# Shaping a minibinder to a Kordia DUF3558 protein

The surface this binder covers is a patch of loops, strands and short helices, where aromatic rings lie between charged side chains. It belongs to the target, a DUF3558 domain-containing protein from Kordia. The binder is a helical miniprotein of 85 residues.

Target sequence: MKTLHRIAIISLLTFFLTSCFGDKNTVVGQELGDTNFVNTNFSGNKKDFAALPKNMCEFISESNVKSLYPDANKILFDDGKTFMTKSCRFLVYLGDNEYDYLNGTIIAVEDAVAEGEDWKESWELKKKMSKSSSFVSDLGKAAIWIAKKRELSIKMDGYIITITVPGSPFNKDEIAKKRDYKKIAIEIAKNTGLF

Starting binder: DIIRRIISIFIELSEEDLSEDELFRRFHRAMQDVIDEDPDEFEELADDGGDGSESFFEQLEEAAPDTLNPKQIQKLKKLKKYFFE

The two are predicted to dock like this:
Amino acid sequence: MKTLHRIAIISLLTFFLTSCFGDKNTVVGQELGDTNFVNTNFSGNKKDFAALPKNMCEFISESNVKSLYPDANKILFDDGKTFMTKSCRFLVYLGDNEYDYLNGTIIAVEDAVAEGEDWKESWELKKKMSKSSSFVSDLGKAAIWIAKKRELSIKMDGYIITITVPGSPFNKDEIAKKRDYKKIAIEIAKNTGLF
Amino acid sequence: DIIRRIISIFIELSEEDLSEDELFRRFHRAMQDVIDEDPDEFEELADDGGDGSESFFEQLEEAAPDTLNPKQIQKLKKLKKYFFE
Repeated sequence: MKTLHRIAIISLLTFFLTSCFGDKNTVVGQELGDTNFVNTNFSGNKKDFAALPKNMCEFISESNVKSLYPDANKILFDDGKTFMTKSCRFLVYLGDNEYDYLNGTIIAVEDAVAEGEDWKESWELKKKMSKSSSFVSDLGKAAIWIAKKRELSIKMDGYIITITVPGSPFNKDEIAKKRDYKKIAIEIAKNTGLF
Repeated sequence: DIIRRIISIFIELSEEDLSEDELFRRFHRAMQDVIDEDPDEFEELADDGGDGSESFFEQLEEAAPDTLNPKQIQKLKKLKKYFFE
């Protein structure tokens, strides 16, 4: 009788602990459906577009990239001279050969769509036009991952941030590593502090 | 058109006095750079079957006979093995 009572109390406590859920959107980067992709937790830009620097390399941590590419020999940053303003290029060298690097980027592009335009239809179309794409939770107003481009695009108020993660579809050694590029992109995005 | 750009780069590199390994490393780097500069065109050309890089490479091979000589075509065939095997 008393032993059964104590077992029931312990099981009830375990049940409460295992049943405790936070907000549905507490885990950043969960895949969202085609029609419910808008981040309801978005509360505005942490930085407006005008406040973003031309050299966006300050948002990309070398130690974060090294943790995501532990096989990297070295990581170099380029201030994005080959892009329009507000970018960073980061190179992951896998060995000593000057040609054996993977190219990653972060780019911010102004999205000056007037208020009242239905940007959601544009993003639904973007998802529809790319079969390798998926919507991603809790990054900006909305986020889309495009696997074939290794690309995470994040809508903000007045601009879009696009992160392309280092990788190569034509390098057999890189392909064999079977990196989770989607997870890498989300971790880089989280580490920027912009979302 | 990224196909024409990539074929042009292959021609330039194949005319240099390079070892086969050096040609392939430099071409691989250059091809990756072109694709990274125009990812939308690459996605449009790549097949959605999960092997889009091979489908893209097959488009290079289909365009090649118009501009490449037989020696260059043989090098391109070896290059496919370098990328995927």

Every structure and binding outcome here is a computer prediction, not a measurement.

At the start, the binder's second helix runs past the target's Y99, Y101 and S168, and its third helix meets the target's K148 and K149. Binder residues M31, I35, F42, F56, F83 and F84 gather around the target's F170. Each mutant carries replacements in the binder and is compared with the parent sequence, meaning the best design so far.

## 1. D33T + S53L

The binder's D33 grazes the target's Y101, while S53 rests against the target's P169 and F170 and hydrogen-bonds to the P169 backbone. Would you keep this mutant or drop it?

Drop it; predicted binding suffers. No reliable pose emerges. Leucine cannot make serine's side-chain hydrogen bond and may crowd the loop, but D33T could also be responsible.

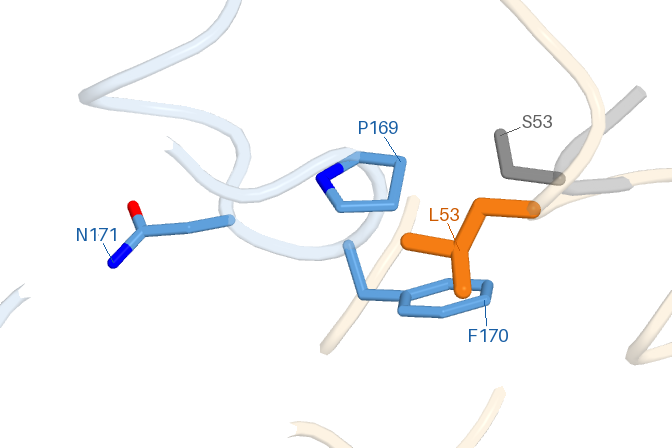
S53L laid onto the parent's pose near target P169, F170 and N171, with the old side chain gray, the new one orange and target residues blue. Throughout, dashed lines are the polar contacts of just the one model drawn; a bond that most other predictions lack is treated as absent in the text.

## 2. D48E

D48, in a binder loop, only brushes the target's K148. Would D48E be considered an affinity-maturing change?

No, predicted affinity stays about flat. The longer glutamate finds no lasting partner on the target, so extra reach seems to offer little. The parent sequence stands.

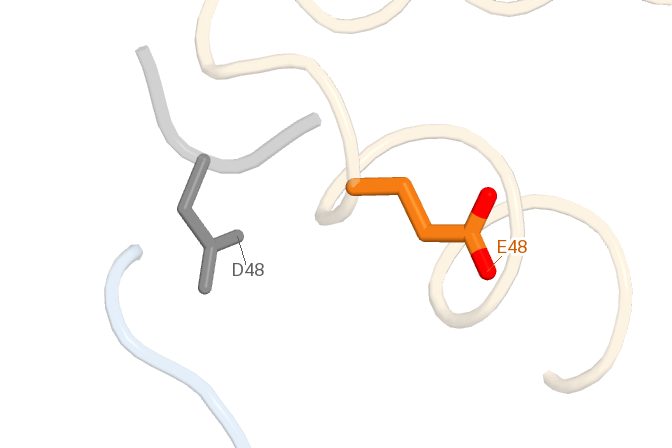
D48E, with the old binder laid onto the new pose and no target residue near enough to draw.

## 3. D48G

D48G removes the same side chain, with its faint touch on the target's K148. Can this mutant out-bind the parent sequence?

No, the prediction is roughly a tie, and the parent stays. Glycine makes no steady contact, although the binder's R25 now lies against the target's N97. Since lengthening and removing the side chain both matter little, position 48 probably contributes little in this design.

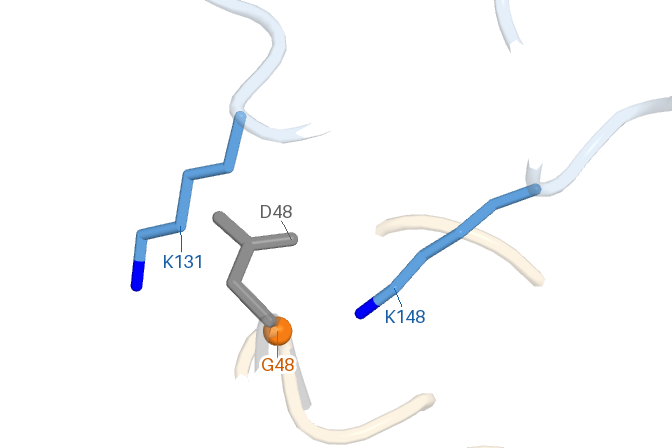
D48G with target K131 and K148.

## 4. F83Y

F83, in the binder's last helix, packs against the target's F170. Is F83Y a mutant to keep?

No, drop it; modelled binding weakens, and the binder cannot be placed with confidence. Tyrosine adds only a hydroxyl, which suggests that this spot beside the target's ring has little tolerance for a polar group.

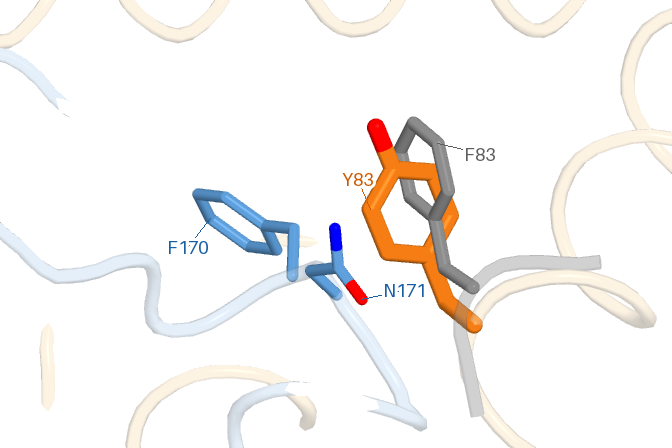
F83Y laid onto the parent's pose, with target F170 and N171.

## 5. R29L + F84M

The binder's R29 lies along the target's Y99 and Y101 and hydrogen-bonds to the Y101 backbone. Its F84 touches the target's F170. Would this pair count as affinity maturation?

No, it erodes predicted affinity and leaves the pose uncertain. Leucine lacks arginine's hydrogen-bonding tip, and methionine lacks a ring to set against F170. Either loss could explain the result.

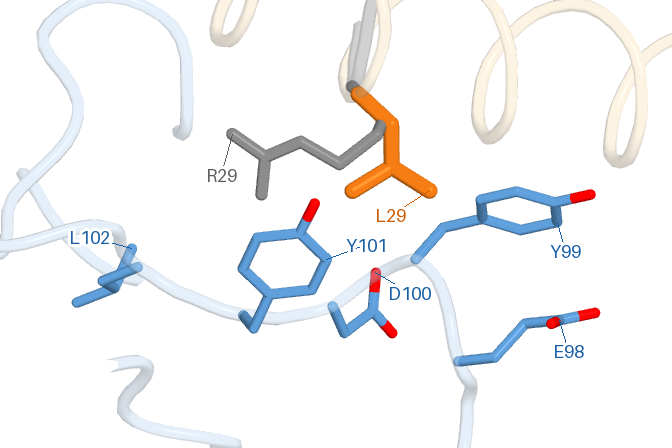
R29L laid onto the parent's pose, with target Y99, D100 and Y101 among the residues drawn.

## 6. D40S

D40, in the binder's third helix, forms a salt bridge with the target's K149. Can D40S bind better than the parent sequence?

No, it is predicted to fall short, with no dependable docking arrangement. Serine is short and neutral, so the likely cost is the lost charge pairing with the lysine.

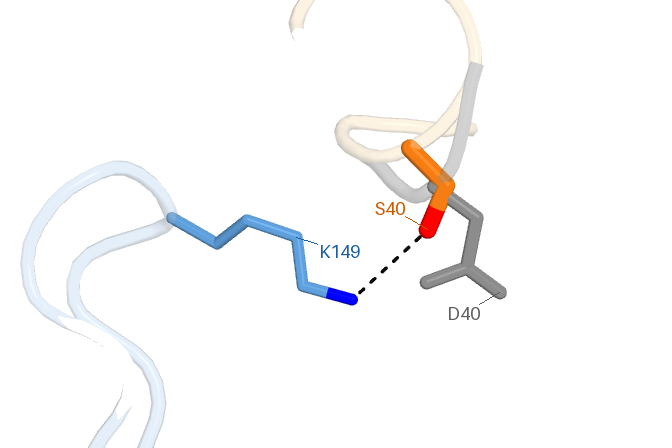
D40S with target K149.

## 7. R29Q + E85R

The binder's R29 contacts the target's Y99 and Y101, and its terminal E85 just reaches the target's K172. Would you keep this mutant or drop it?

Drop it; computed binding declines, and the pose is unresolved. Glutamine can hydrogen-bond but, like leucine, gives up arginine's charge and reach along the tyrosines. E85R also puts a positive charge near a lysine, so the blame cannot be assigned.

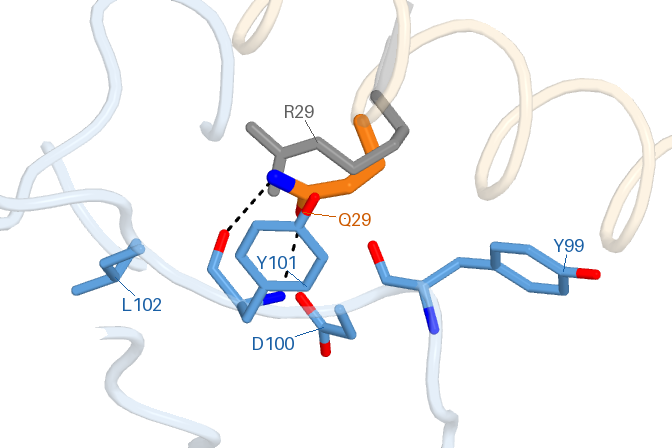
R29Q with target Y99, D100, Y101 and L102.

## 8. E43K + A46S

The binder's E43 hydrogen-bonds to the target's S130 and lies against K148 and K149. A46, in the following binder loop, bonds to that same K148 through its backbone. Do these replacements mature affinity?

No, affinity is expected to fall. No trustworthy pose is found. Placing a lysine beside the target's lysines plausibly causes repulsion, though A46S is not tested separately.

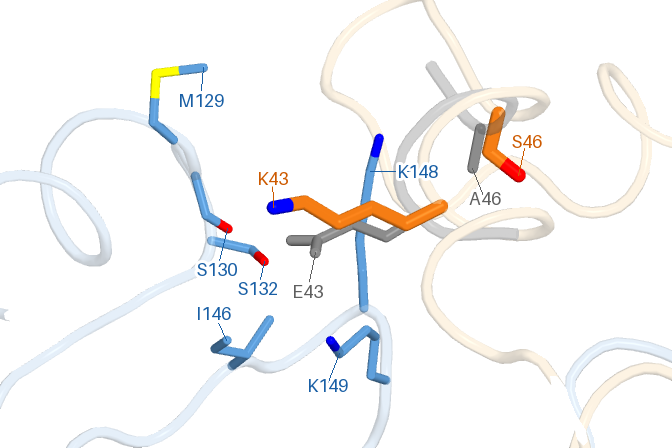
E43K + A46S with target residues including S130, K148 and K149.

## 9. H28R

H28, in the binder's second helix, hydrogen-bonds to the target's S168 and the F170 backbone, and packs against F170 and N171. Can H28R out-bind the parent sequence?

Yes, by a large predicted margin. R28 gives up those hydrogen bonds but keeps the packing and forms a salt bridge with the target's D100. The binder's I35 and D51 now touch the target's P169, while S53 loses its bond to that residue's backbone. Arginine probably suits the site because it is long enough to lie along the loop and still reach the acid. This mutant becomes the parent sequence.

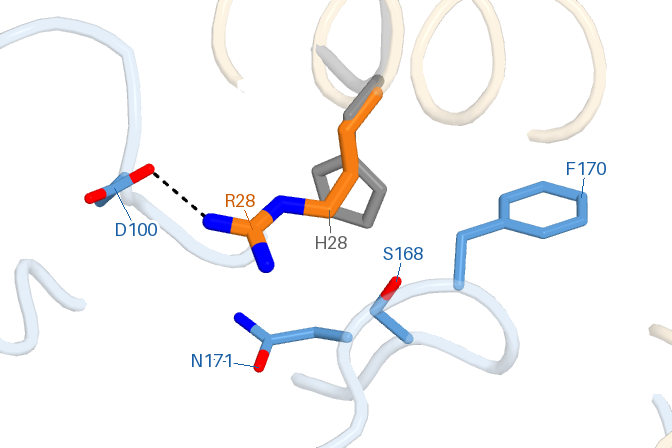
H28R with target D100, S168, F170 and N171.

## 10. R26K + E43N

The binder's R26 rests on the target's Y99. In the new parent, E43 hydrogen-bonds to the target's S130 and touches K149. Is this a mutant to keep or to drop?

Drop it; predicted binding suffers. K26 still meets Y99, but N43 turns to the target's K148, packing there and bonding to its backbone. The binder's A46 loses its own bond to K148, and I35 and D51 leave the target's P169, although S53 regains its bond there. As with E43K, losing the acid beside the lysines may be the cost, but R26K could contribute.

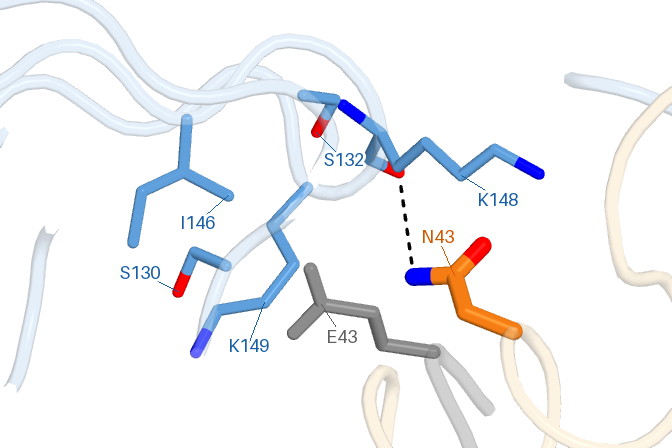
E43N with target residues including S130, K148 and K149.

## 11. Q32D + D36Q

Both positions lie on the binder's second helix. Q32 touches and hydrogen-bonds to the target's S168. D36, which began paired with the target's R150, hydrogen-bonds to the target's N103 in the current parent. Would this pair be considered affinity-maturing?

Yes, it matures predicted affinity. D32 preserves the contacts with S168. Q36 bonds to the N103 backbone and packs against the target's N103 and T164, and the binder's R25 gains contact with the target's D100. The longer, neutral glutamine may fit the strand surface better, while D32 keeps the net charge unchanged. Neither earns the credit alone, and both join H28R in the parent sequence.

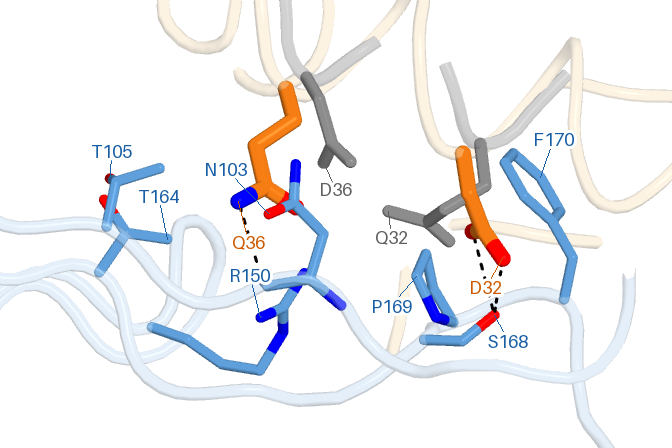
Q32D + D36Q with target residues including N103, R150, T164 and S168.

## 12. R25Q + D40Q

The binder's R25 now lies against the target's N97 and D100 and forms a salt bridge with the latter. D40 has its salt bridge with the target's K149. Can this mutant outdo the parent sequence?

No, it falls short in the prediction. Q25 retains only N97. Q40 still touches K149 and hydrogen-bonds to it, but the binder's E43 slips off that lysine. Neutral amides appear to be poor substitutes for charge pairs here, though the effects cannot be separated.

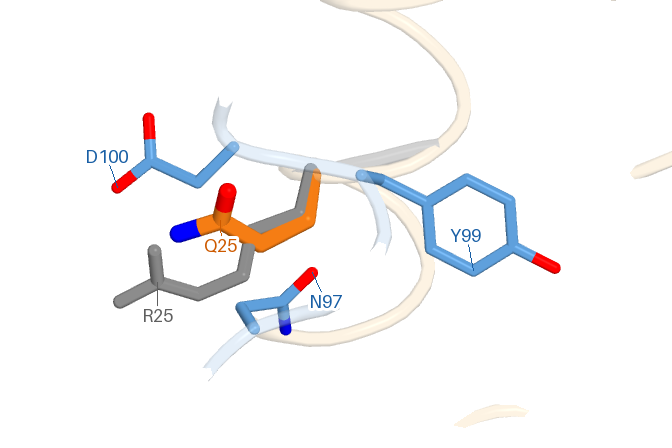
R25Q, with the old binder laid onto the new pose, beside target N97, Y99 and D100.

## 13. P39S

P39, at the start of the binder's third helix, packs against the target's K149. Would you keep P39S?

No, drop it; modelled binding is weaker. Serine still touches K149, but the binder's Q36 loses its packing on the target's N103, and F42 loses the target's P169. Meanwhile, the binder's F83 gains a backbone hydrogen bond to the target's K172, and F84 meets the target's F170. These mixed changes do not clearly explain the decline; proline's rigidity may help position the helices.

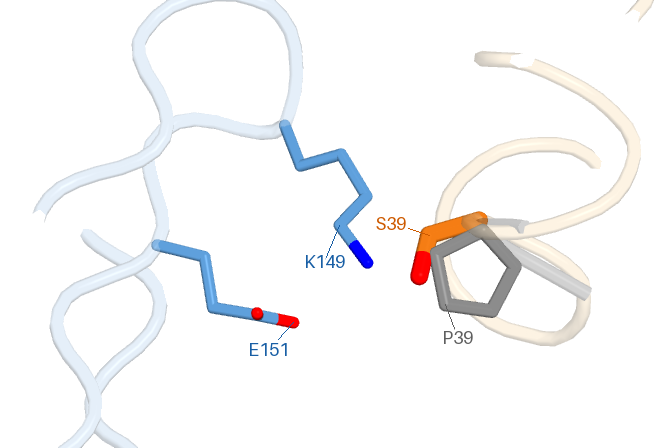
P39S, with the old binder laid onto the new pose, beside target K149 and E151.

## 14. D21E + F83N

The binder's D21 has no regular contact with the target, while F83 sits against the target's F170. Is this an affinity-maturing combination?

No, it sharply erodes predicted affinity. E21 also stays clear of the target. N83 still touches F170 and bonds to its backbone, and the binder's Q36 adds a hydrogen bond to the target's N103, but E85 loses its backbone bond to the target's K172. The new polar contacts apparently cannot make up for the missing ring.

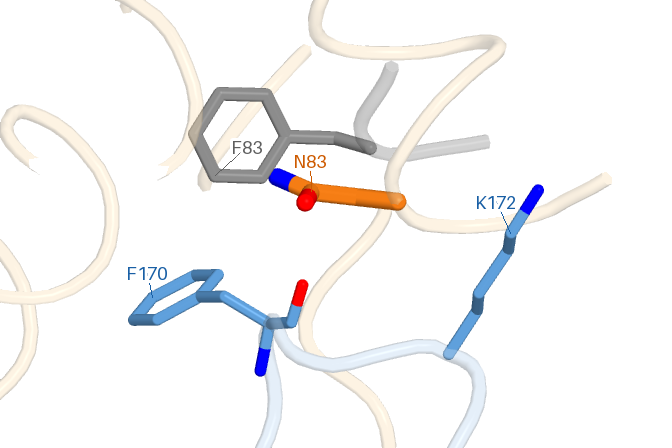
F83N with target F170 and K172.

## 15. F83N

Here F83N is made alone, again replacing the ring that rests on the target's F170. Can it out-bind the parent sequence?

No, it is predicted to fall far short. N83 only skims the target's F170 and K172. This replacement is therefore enough for a large loss without D21E. Together with F83Y, it suggests that the position needs a large, wholly nonpolar side chain.

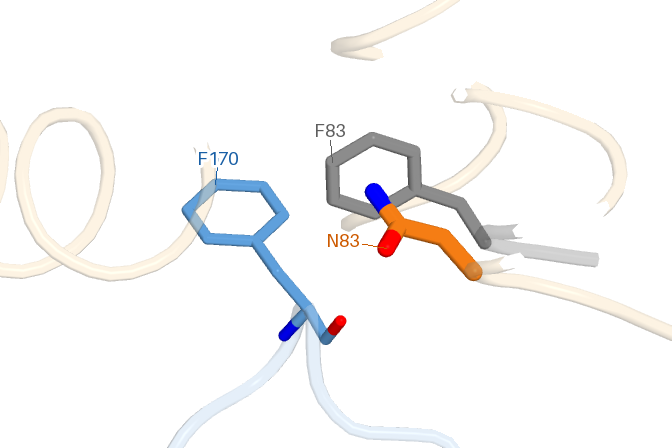
F83N with target F170.

## 16. D40N + A46L

The binder's D40 pairs with the target's K149, and the A46 backbone hydrogen-bonds to the target's K148. Would you keep this mutant or drop it?

Drop it; binding is expected to suffer. N40 trades the salt bridge for a hydrogen bond, and L46 packs on K148 without the backbone bond. Serine, glutamine and asparagine at position 40 all accompany a decline, which points to the charge, although only serine is tested alone.

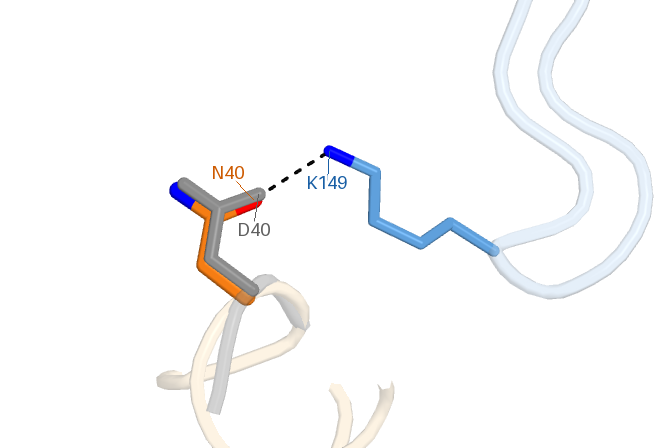
D40N with target K149.

## What does this target want from a binder?

The best design carries H28R + Q32D + D36Q. It has a confidently modelled interface and is predicted to bind far better than the starting binder.

Final binder: DIIRRIISIFIELSEEDLSEDELFRRFRRAMDDVIQEDPDEFEELADDGGDGSESFFEQLEEAAPDTLNPKQIQKLKKLKKYFFE

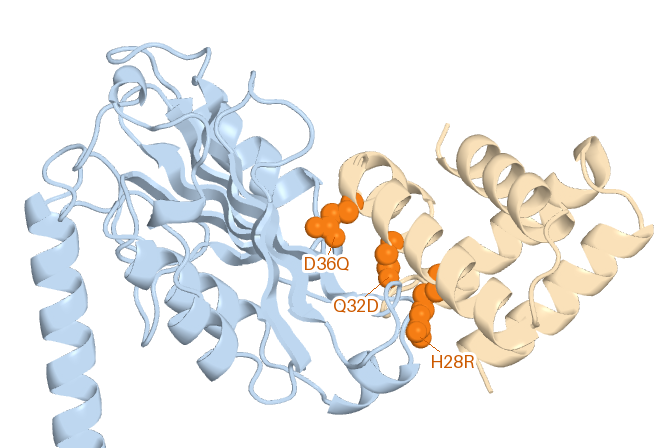
The final complex, with the target pale blue, the binder pale orange and side chains that differ from the start as orange spheres.

The predictions favor a nonpolar cradle for the target's F170, built from the binder's M31, I35, F42, F56 and F83. Phenylalanine at 83 is especially well supported, as both tyrosine and asparagine fare worse.

On one side of that cradle, they favor long, positive side chains. The binder's R28, the source of the largest gain, pairs with the target's D100, as does R25. Its R26 and R29 lie against the target's tyrosines, although these and R25 are only replaced in combinations. Along the same helix, the binder's D32 and Q36 are favored as a pair, hydrogen-bonding to the target's S168 and N103.

On the other side, they favor acids facing the target's K131, K148 and K149. The evidence is strongest for the binder's D40 and suggestive for E43, and the neighboring P39 is preferred to serine. The binder's D47 and D48 also form salt bridges in the final model, though position 48 tolerates change in the starting design.

The predictions argue against polar replacements for the binder's F83, positive charge facing the target's lysines, and trading an established salt bridge for a neutral hydrogen bond.